The target is a type II toxin-antitoxin system HicB family antitoxin from unclassified Caudoviricetes, possibly a single domain of it.

Target sequence: MKDSYSTIEVEVLLNEKLQYMGVFGSIRWSEADSCWHGKILGTKHLITYEGDSFEELKRSFKEVVEFTLDRYS

Starting antibody Fv, numbered sequentially along each chain (H: marks heavy, L: light, and target residues have no prefix): VH: QVQLQQSGPELVKPGASVKMSCKASGYTLADYPIGWVKQRTGQGLEWIGEILPSNGSAYYNEKFKDKATLTADKSSNTAYMQLSSLTSEDSAVYFCARMNISILAAMDYWGQGTTVTVSS VL: DIELTQSPASLSASVGETVTITCRASGNIDNRLAWYQQKQGKSPQLLVYKASRLGDGVPSRFSGSGSGTQYSLKINSLQPEDFGSYYCQHYLSSSDLTFGGGTKLEIK

Predicted complex (target, then binder):
Amino acid sequence: MKDSYSTIEVEVLLNEKLQYMGVFGSIRWSEADSCWHGKILGTKHLITYEGDSFEELKRSFKEVVEFTLDRYS
Amino acid sequence: QVQLQQSGPELVKPGASVKMSCKASGYTLADYPIGWVKQRTGQGLEWIGEILPSNGSAYYNEKFKDKATLTADKSSNTAYMQLSSLTSEDSAVYFCARMNISILAAMDYWGQGTTVTVSS
Amino acid sequence: DIELTQSPASLSASVGETVTITCRASGNIDNRLAWYQQKQGKSPQLLVYKASRLGDGVPSRFSGSGSGTQYSLKINSLQPEDFGSYYCQHYLSSSDLTFGGGTKLEIK
């Protein structure tokens, strides 16, 4: 487990993907729910994140990546 | 529609072992960790551990690592917990619950519980 | 490891009243806290996750708040179906999952 959360920020790659600590995630907008959402790519587990704003989306992505790496890696 | 259906009550003798099941329906077991929780009569909730059915990795509360063994069978969509060397302290209701990593492992669906009674 | 202290241990209230239950963590848990309701003889059900987000189907009279080490569950205008036990739980990734000791909410 890391002793504190990193100050490294989430990267927004050439449209439609987030990257943080070597983990990639999708970026989608839902008209029906009026929110951003996405899922972690390259894993068997279903790990999603969402936010009412893009900044909230990035924060949620960062949170689930950190939780997953700290607890299960 | 998501449901976790646990096996029926168990009456067992001290020193024996018991294995209980938790069958998932309405979703694929391997997509989420399964947590296990103990509740003695009139008492609070204790986390026992969790299993990742996708690869079989299990993570235990230190208090239970020599008591509980967690396994999963992806083909039957079922998780299992075995309790060994039973004593009266092990008499309790045992719950399985789906842990949702997307909400930081909060337990969003719970089984109905399996009651274990260790007779004297 | 992080310990959770719930208060009060028990609480009597009438239908229509508003109550607040608290959960104190021995260290910062960064809003990684859930609340569960357990009615007598039933399994727990998720009420709140991430300290303040309502679970699916949870009535809006429930609300969670707090940050750092201090968290609260508020129940506005109590209904008969709200009586039972309430548990907080942290899920900080670096620690075992821990439940608070519980709060029993009884009808007055």

All structures and binding outcomes here come from computation, not experiment.

## Design 1: L:L97F

L:L97, in CDR-L3, only grazes R71. With phenylalanine there, predicted affinity increases, and this design becomes the parent. The ring packs against F67 and R71, while H:L104 loses contact with F67. A larger, flat side chain probably covers this part of the target helix better.

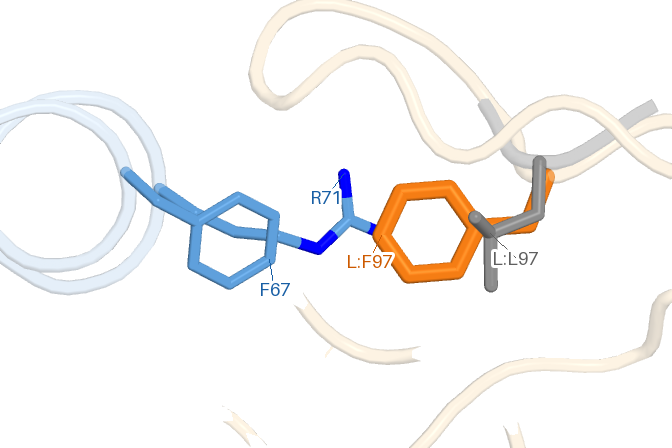
L:L97F beside F67 and R71, with the old side chain gray, the new one orange and target residues blue. Throughout, dashed lines are the polar contacts of just the one model drawn; a bond that most other predictions lack is treated as absent in the text.

## Design 2: H:Y32F

In CDR-H1, H:Y32 makes marginal contact with L46. Phenylalanine scores level with the parent and is not kept. It packs on L46, but the hydroxyl it lacks seems to matter little.

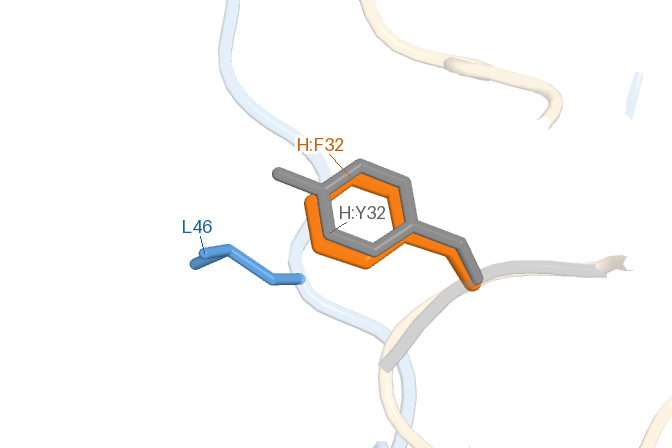
H:Y32F next to L46.

## Design 3: L:R32K

L:R32 of CDR-L1 lies just within reach of E63. Lysine is predicted to weaken binding and is dropped. It packs on F67, as H:L104 now does, but H:I101 and L:F97 lose that ring. Since the charge is preserved, the rearranged packing may be responsible.

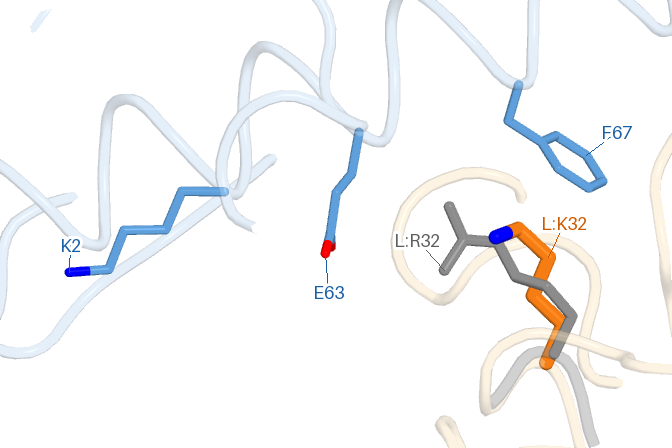
L:R32K with K2, E63 and F67.

## Design 4: H:L104E

H:L104, in CDR-H3, rests against E63 and V64. The calculation strongly disfavors glutamate, so leucine stays. No reliable pose emerges, but a carboxylate here would plausibly be repelled by E63 and poorly solvated against V64.

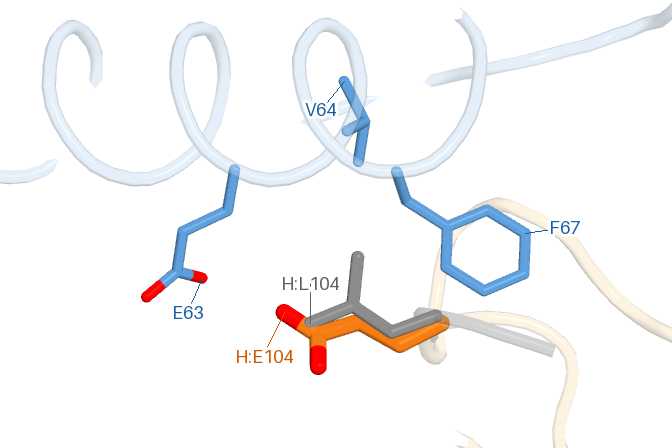
H:L104E laid onto the parent's pose, with E63, V64 and F67.

## Design 5: H:S54E

H:S54 in CDR-H2 packs on K44 and hydrogen-bonds to H45. Predicted affinity hardly moves with glutamate, and the parent stands. The K44 packing survives, while the hydrogen bond disappears, as does a like-charge approach between framework H:K74 and K44. These changes may offset each other.

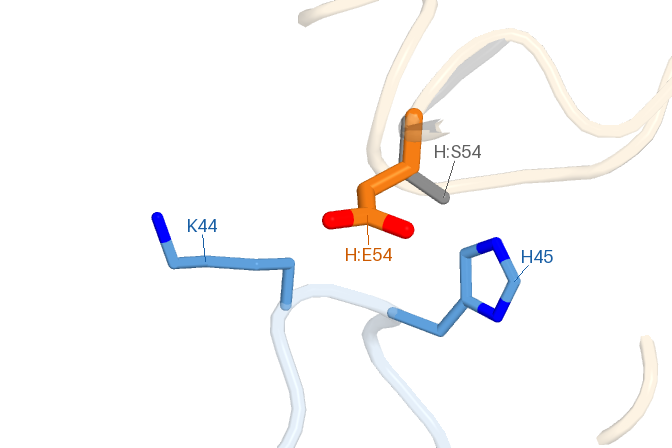
H:S54E near K44 and H45.

## Design 6: L:Y91L

L:Y91, in CDR-L3, barely reaches F67. Leucine scores far above the parent and is carried forward. It too only brushes F67, but H:L104 regains that ring as H:I101 leaves it. The direct contacts do not explain so large a gain; a smaller nonpolar residue may let the neighboring loops settle better.

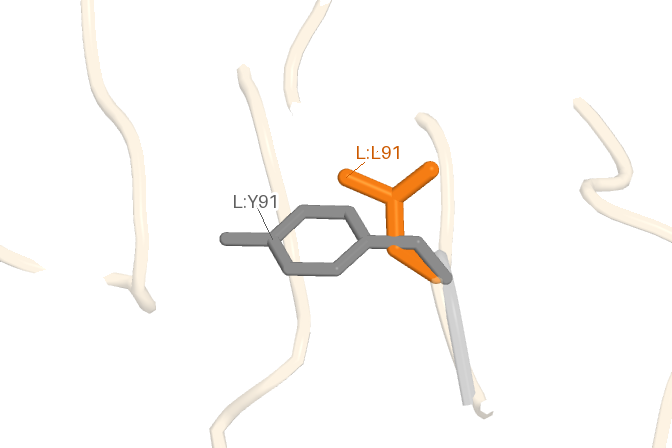
L:Y91L, with no target residue close enough to be drawn.

## Design 7: H:L52V

In CDR-H2, H:L52 lies against both H45 and Y72. Predicted affinity decreases with valine, and the mutation is discarded. Valine holds only Y72, with H:I101 picking up H45. The shorter, β-branched side chain seems less able to span the two rings.

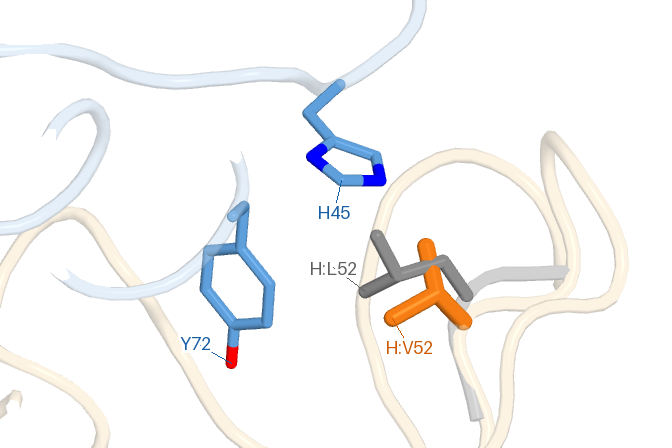
H:L52V with H45 and Y72.

## Design 8: H:D31E

H:D31 of CDR-H1 packs on L46 and forms a backbone-to-backbone hydrogen bond with it. Glutamate is favored by the calculation and joins the parent. Both interactions persist and none is added, so the contacts leave the gain unexplained.

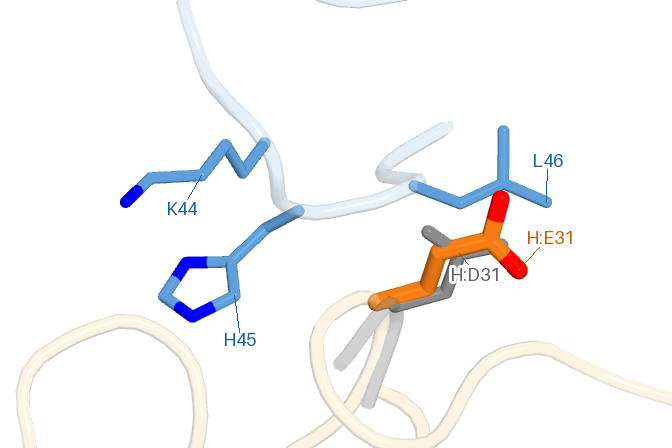
H:D31E alongside K44, H45 and L46.

## Design 9: H:S54E

This mutation returns on the updated parent, where H:S54 still touches K44 and hydrogen-bonds to H45. Again the design scores about the same and is set aside. Glutamate keeps only the K44 packing, with no salt bridge, and H:L52 loses H45. The serine's hydrogen bond appears dispensable.

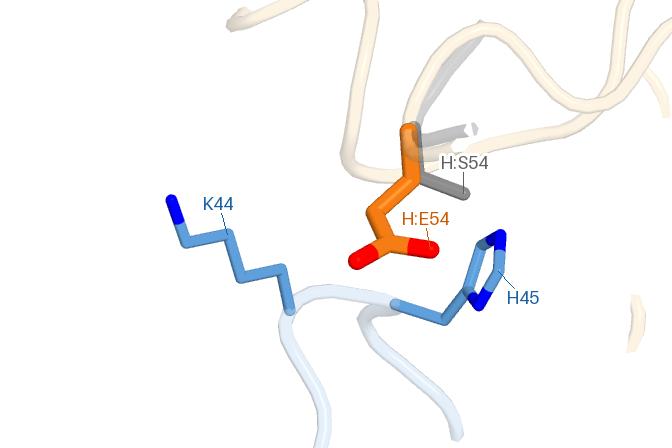
H:S54E on the updated parent, near K44 and H45.

## Design 10: H:A105G

The methyl group of H:A105, in CDR-H3, sits against F67. Glycine leaves predicted binding essentially unchanged, and alanine is retained. Contact from this position fades, but H:I101 returns to F67 and perhaps compensates.

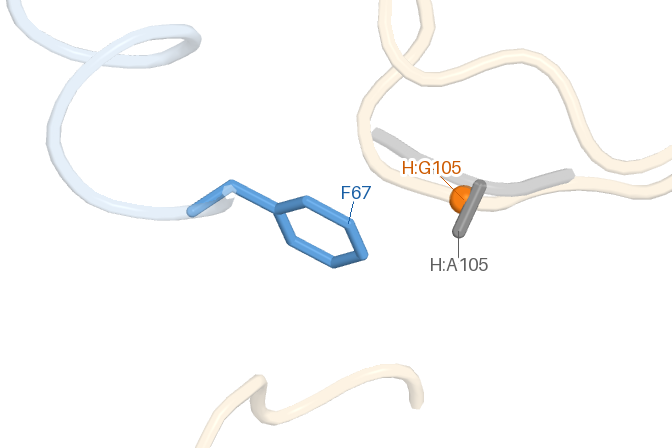
H:A105G beside F67.

## Design 11: H:E31W

H:E31 engages L46 through packing and a backbone hydrogen bond. The calculation rates tryptophan about equal, so glutamate remains. Both interactions are preserved, which suggests that the backbone does much of the work and that negative charge is not required.

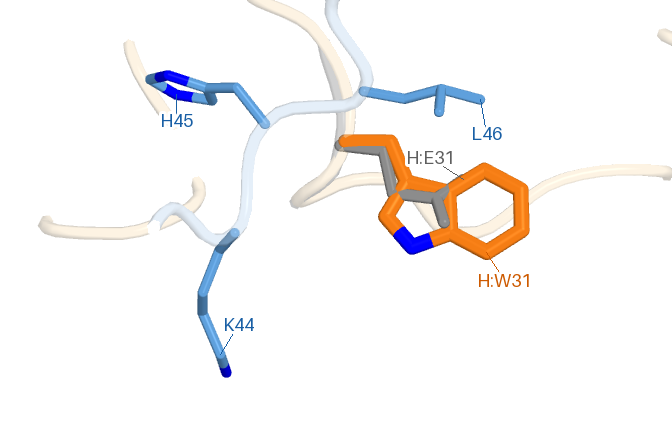
H:E31W alongside K44, H45 and L46.

## Design 12: H:L52I

Isoleucine replaces H:L52, which bridges H45 and Y72. This design scores below the parent and is not adopted. Like valine, isoleucine contacts only Y72, and here L:F97 also loses F67. Because it matches leucine in size, branching is the likelier problem. Losing H45 may not be the whole explanation, since design 9 lost that contact without a net penalty.

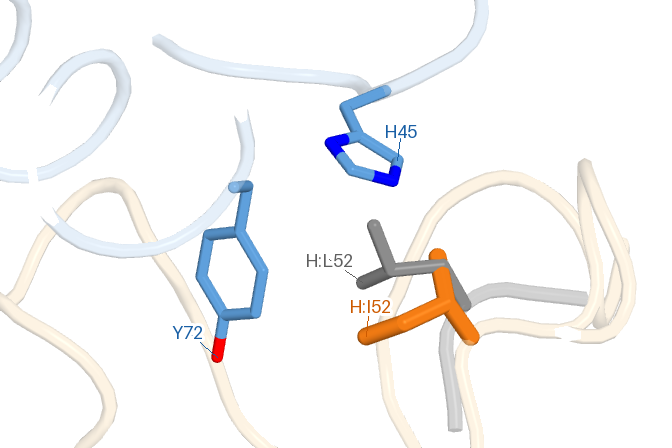
H:L52I with H45 and Y72.

## Design 13: L:L91K

L:L91 has only a glancing contact with F67. Lysine is predicted to weaken binding greatly, and the parent is unchanged. It packs on F67 but brings positive charge close to R71. Packing is lost between H:P33 and Y72, H:L104 and V64, and L:F97 and F67. L:R32 gains F67 and a salt bridge to D70, and H:I101 gains H45, but repulsion and disturbed packing probably outweigh these additions.

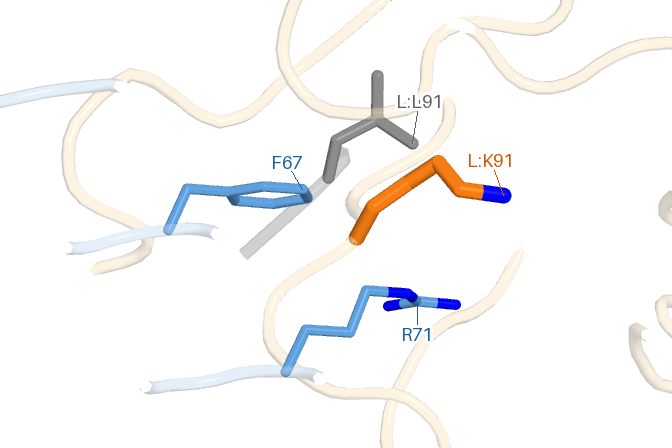
L:L91K with F67 and R71.

## Design 14: H:E50Y

H:E50, in CDR-H2, forms a salt bridge with R71 and both hydrogen-bonds to and packs on Y72. With tyrosine, predicted affinity decreases sharply, so glutamate is kept. The variant's pose is too uncertain to interpret. Removing the charge partner of R71 while adding a bulky ring is a likely cause.

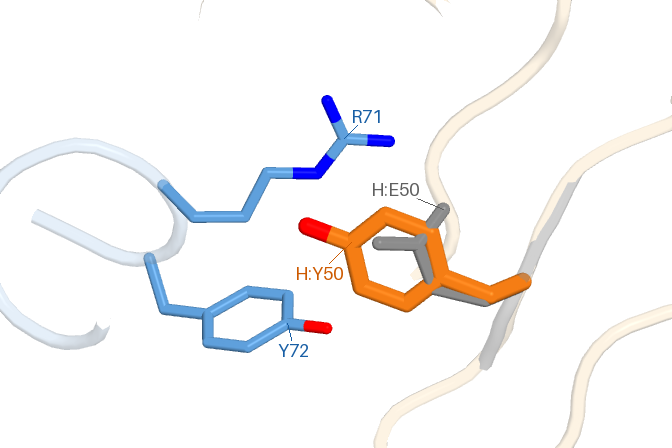
H:E50Y laid onto the parent's pose, with R71 and Y72.

## Design 15: H:S102R

H:S102 of CDR-H3 packs on T48 and hydrogen-bonds to both its backbone and side chain. Arginine scores far below the parent and is rejected. It packs on T48 and Y49 and forms a salt bridge with the target's E50, but both hydrogen bonds vanish. H:Y32 also leaves L46, while H:S54 gains packing on H45 and H:I101 on F67. A long side chain apparently cannot replace serine's close fit against the strand.

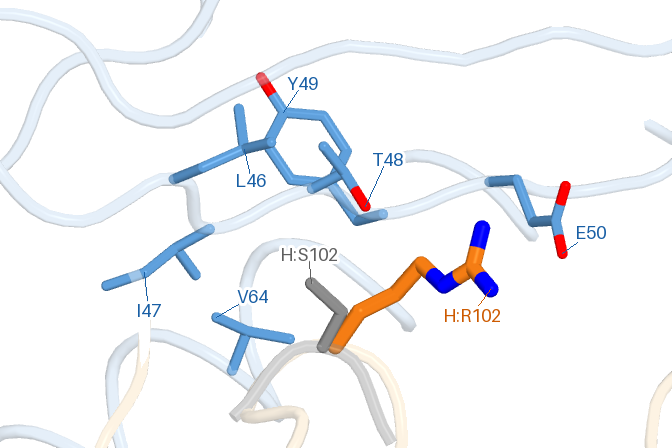
H:S102R with target residues L46, I47, T48, Y49, E50 and V64.

## Design 16: H:A30L

H:A30, in CDR-H1, skims K44 and H45. Leucine is neither favored nor disfavored and is not taken up. It packs on K44, but contact with this flexible side chain seems to be worth little.

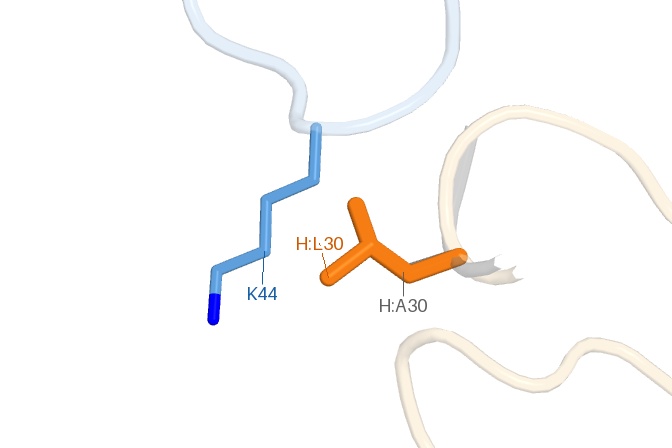
H:A30L next to K44.

## What the predictions favor

Design 8 is the best overall. It combines L:L97F, L:Y91L and H:D31E, scores far above the starting antibody, and has a confidently modelled interface.

Final sequence: VH: QVQLQQSGPELVKPGASVKMSCKASGYTLAEYPIGWVKQRTGQGLEWIGEILPSNGSAYYNEKFKDKATLTADKSSNTAYMQLSSLTSEDSAVYFCARMNISILAAMDYWGQGTTVTVSS VL: DIELTQSPASLSASVGETVTITCRASGNIDNRLAWYQQKQGKSPQLLVYKASRLGDGVPSRFSGSGSGTQYSLKINSLQPEDFGSYYCQHLLSSSDFTFGGGTKLEIK

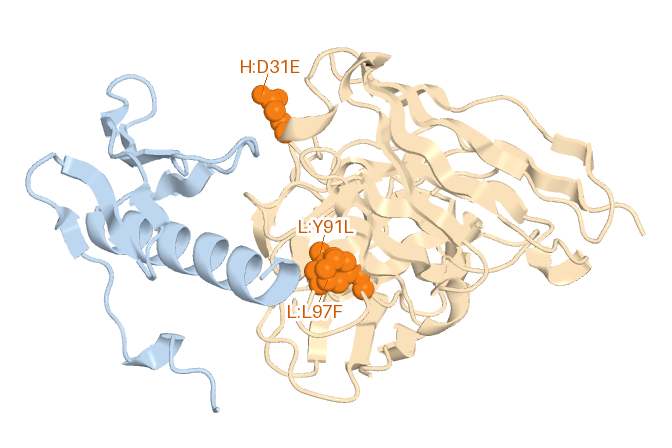
The final complex, with the target pale blue, the binder pale orange and side chains that differ from the start as orange spheres.

On the target's helix, the predictions favor nonpolar packing around V64 and F67, bordered by complementary charges. That means leucine at H:104, phenylalanine at L:97, and leucine rather than tyrosine or lysine at L:91. R71 and Y72 are well served by glutamate at H:50, and H:52 prefers leucine to β-branched residues. The L:K50 salt bridge to E63, H:I101 packing on I47 and Y72, and the L:S93 and L:S95 backbone hydrogen bonds to R71 also feature in the final model, though these positions were never varied.

Along the loop and strand, the calculation favors a small hydrogen-bonding serine at H:102 facing T48. H:31 pairs with the L46 backbone, with glutamate preferred to aspartate and tryptophan about as good. The substitutions tried at H:30, H:32, H:54 and H:105 make little difference.

The changes to avoid are an acid beside E63 and V64, positive charge near R71, bulky replacements for H:E50 or H:S102, and lysine for L:R32. New contacts alone do not raise predicted affinity, especially when they displace existing hydrogen bonds or packing.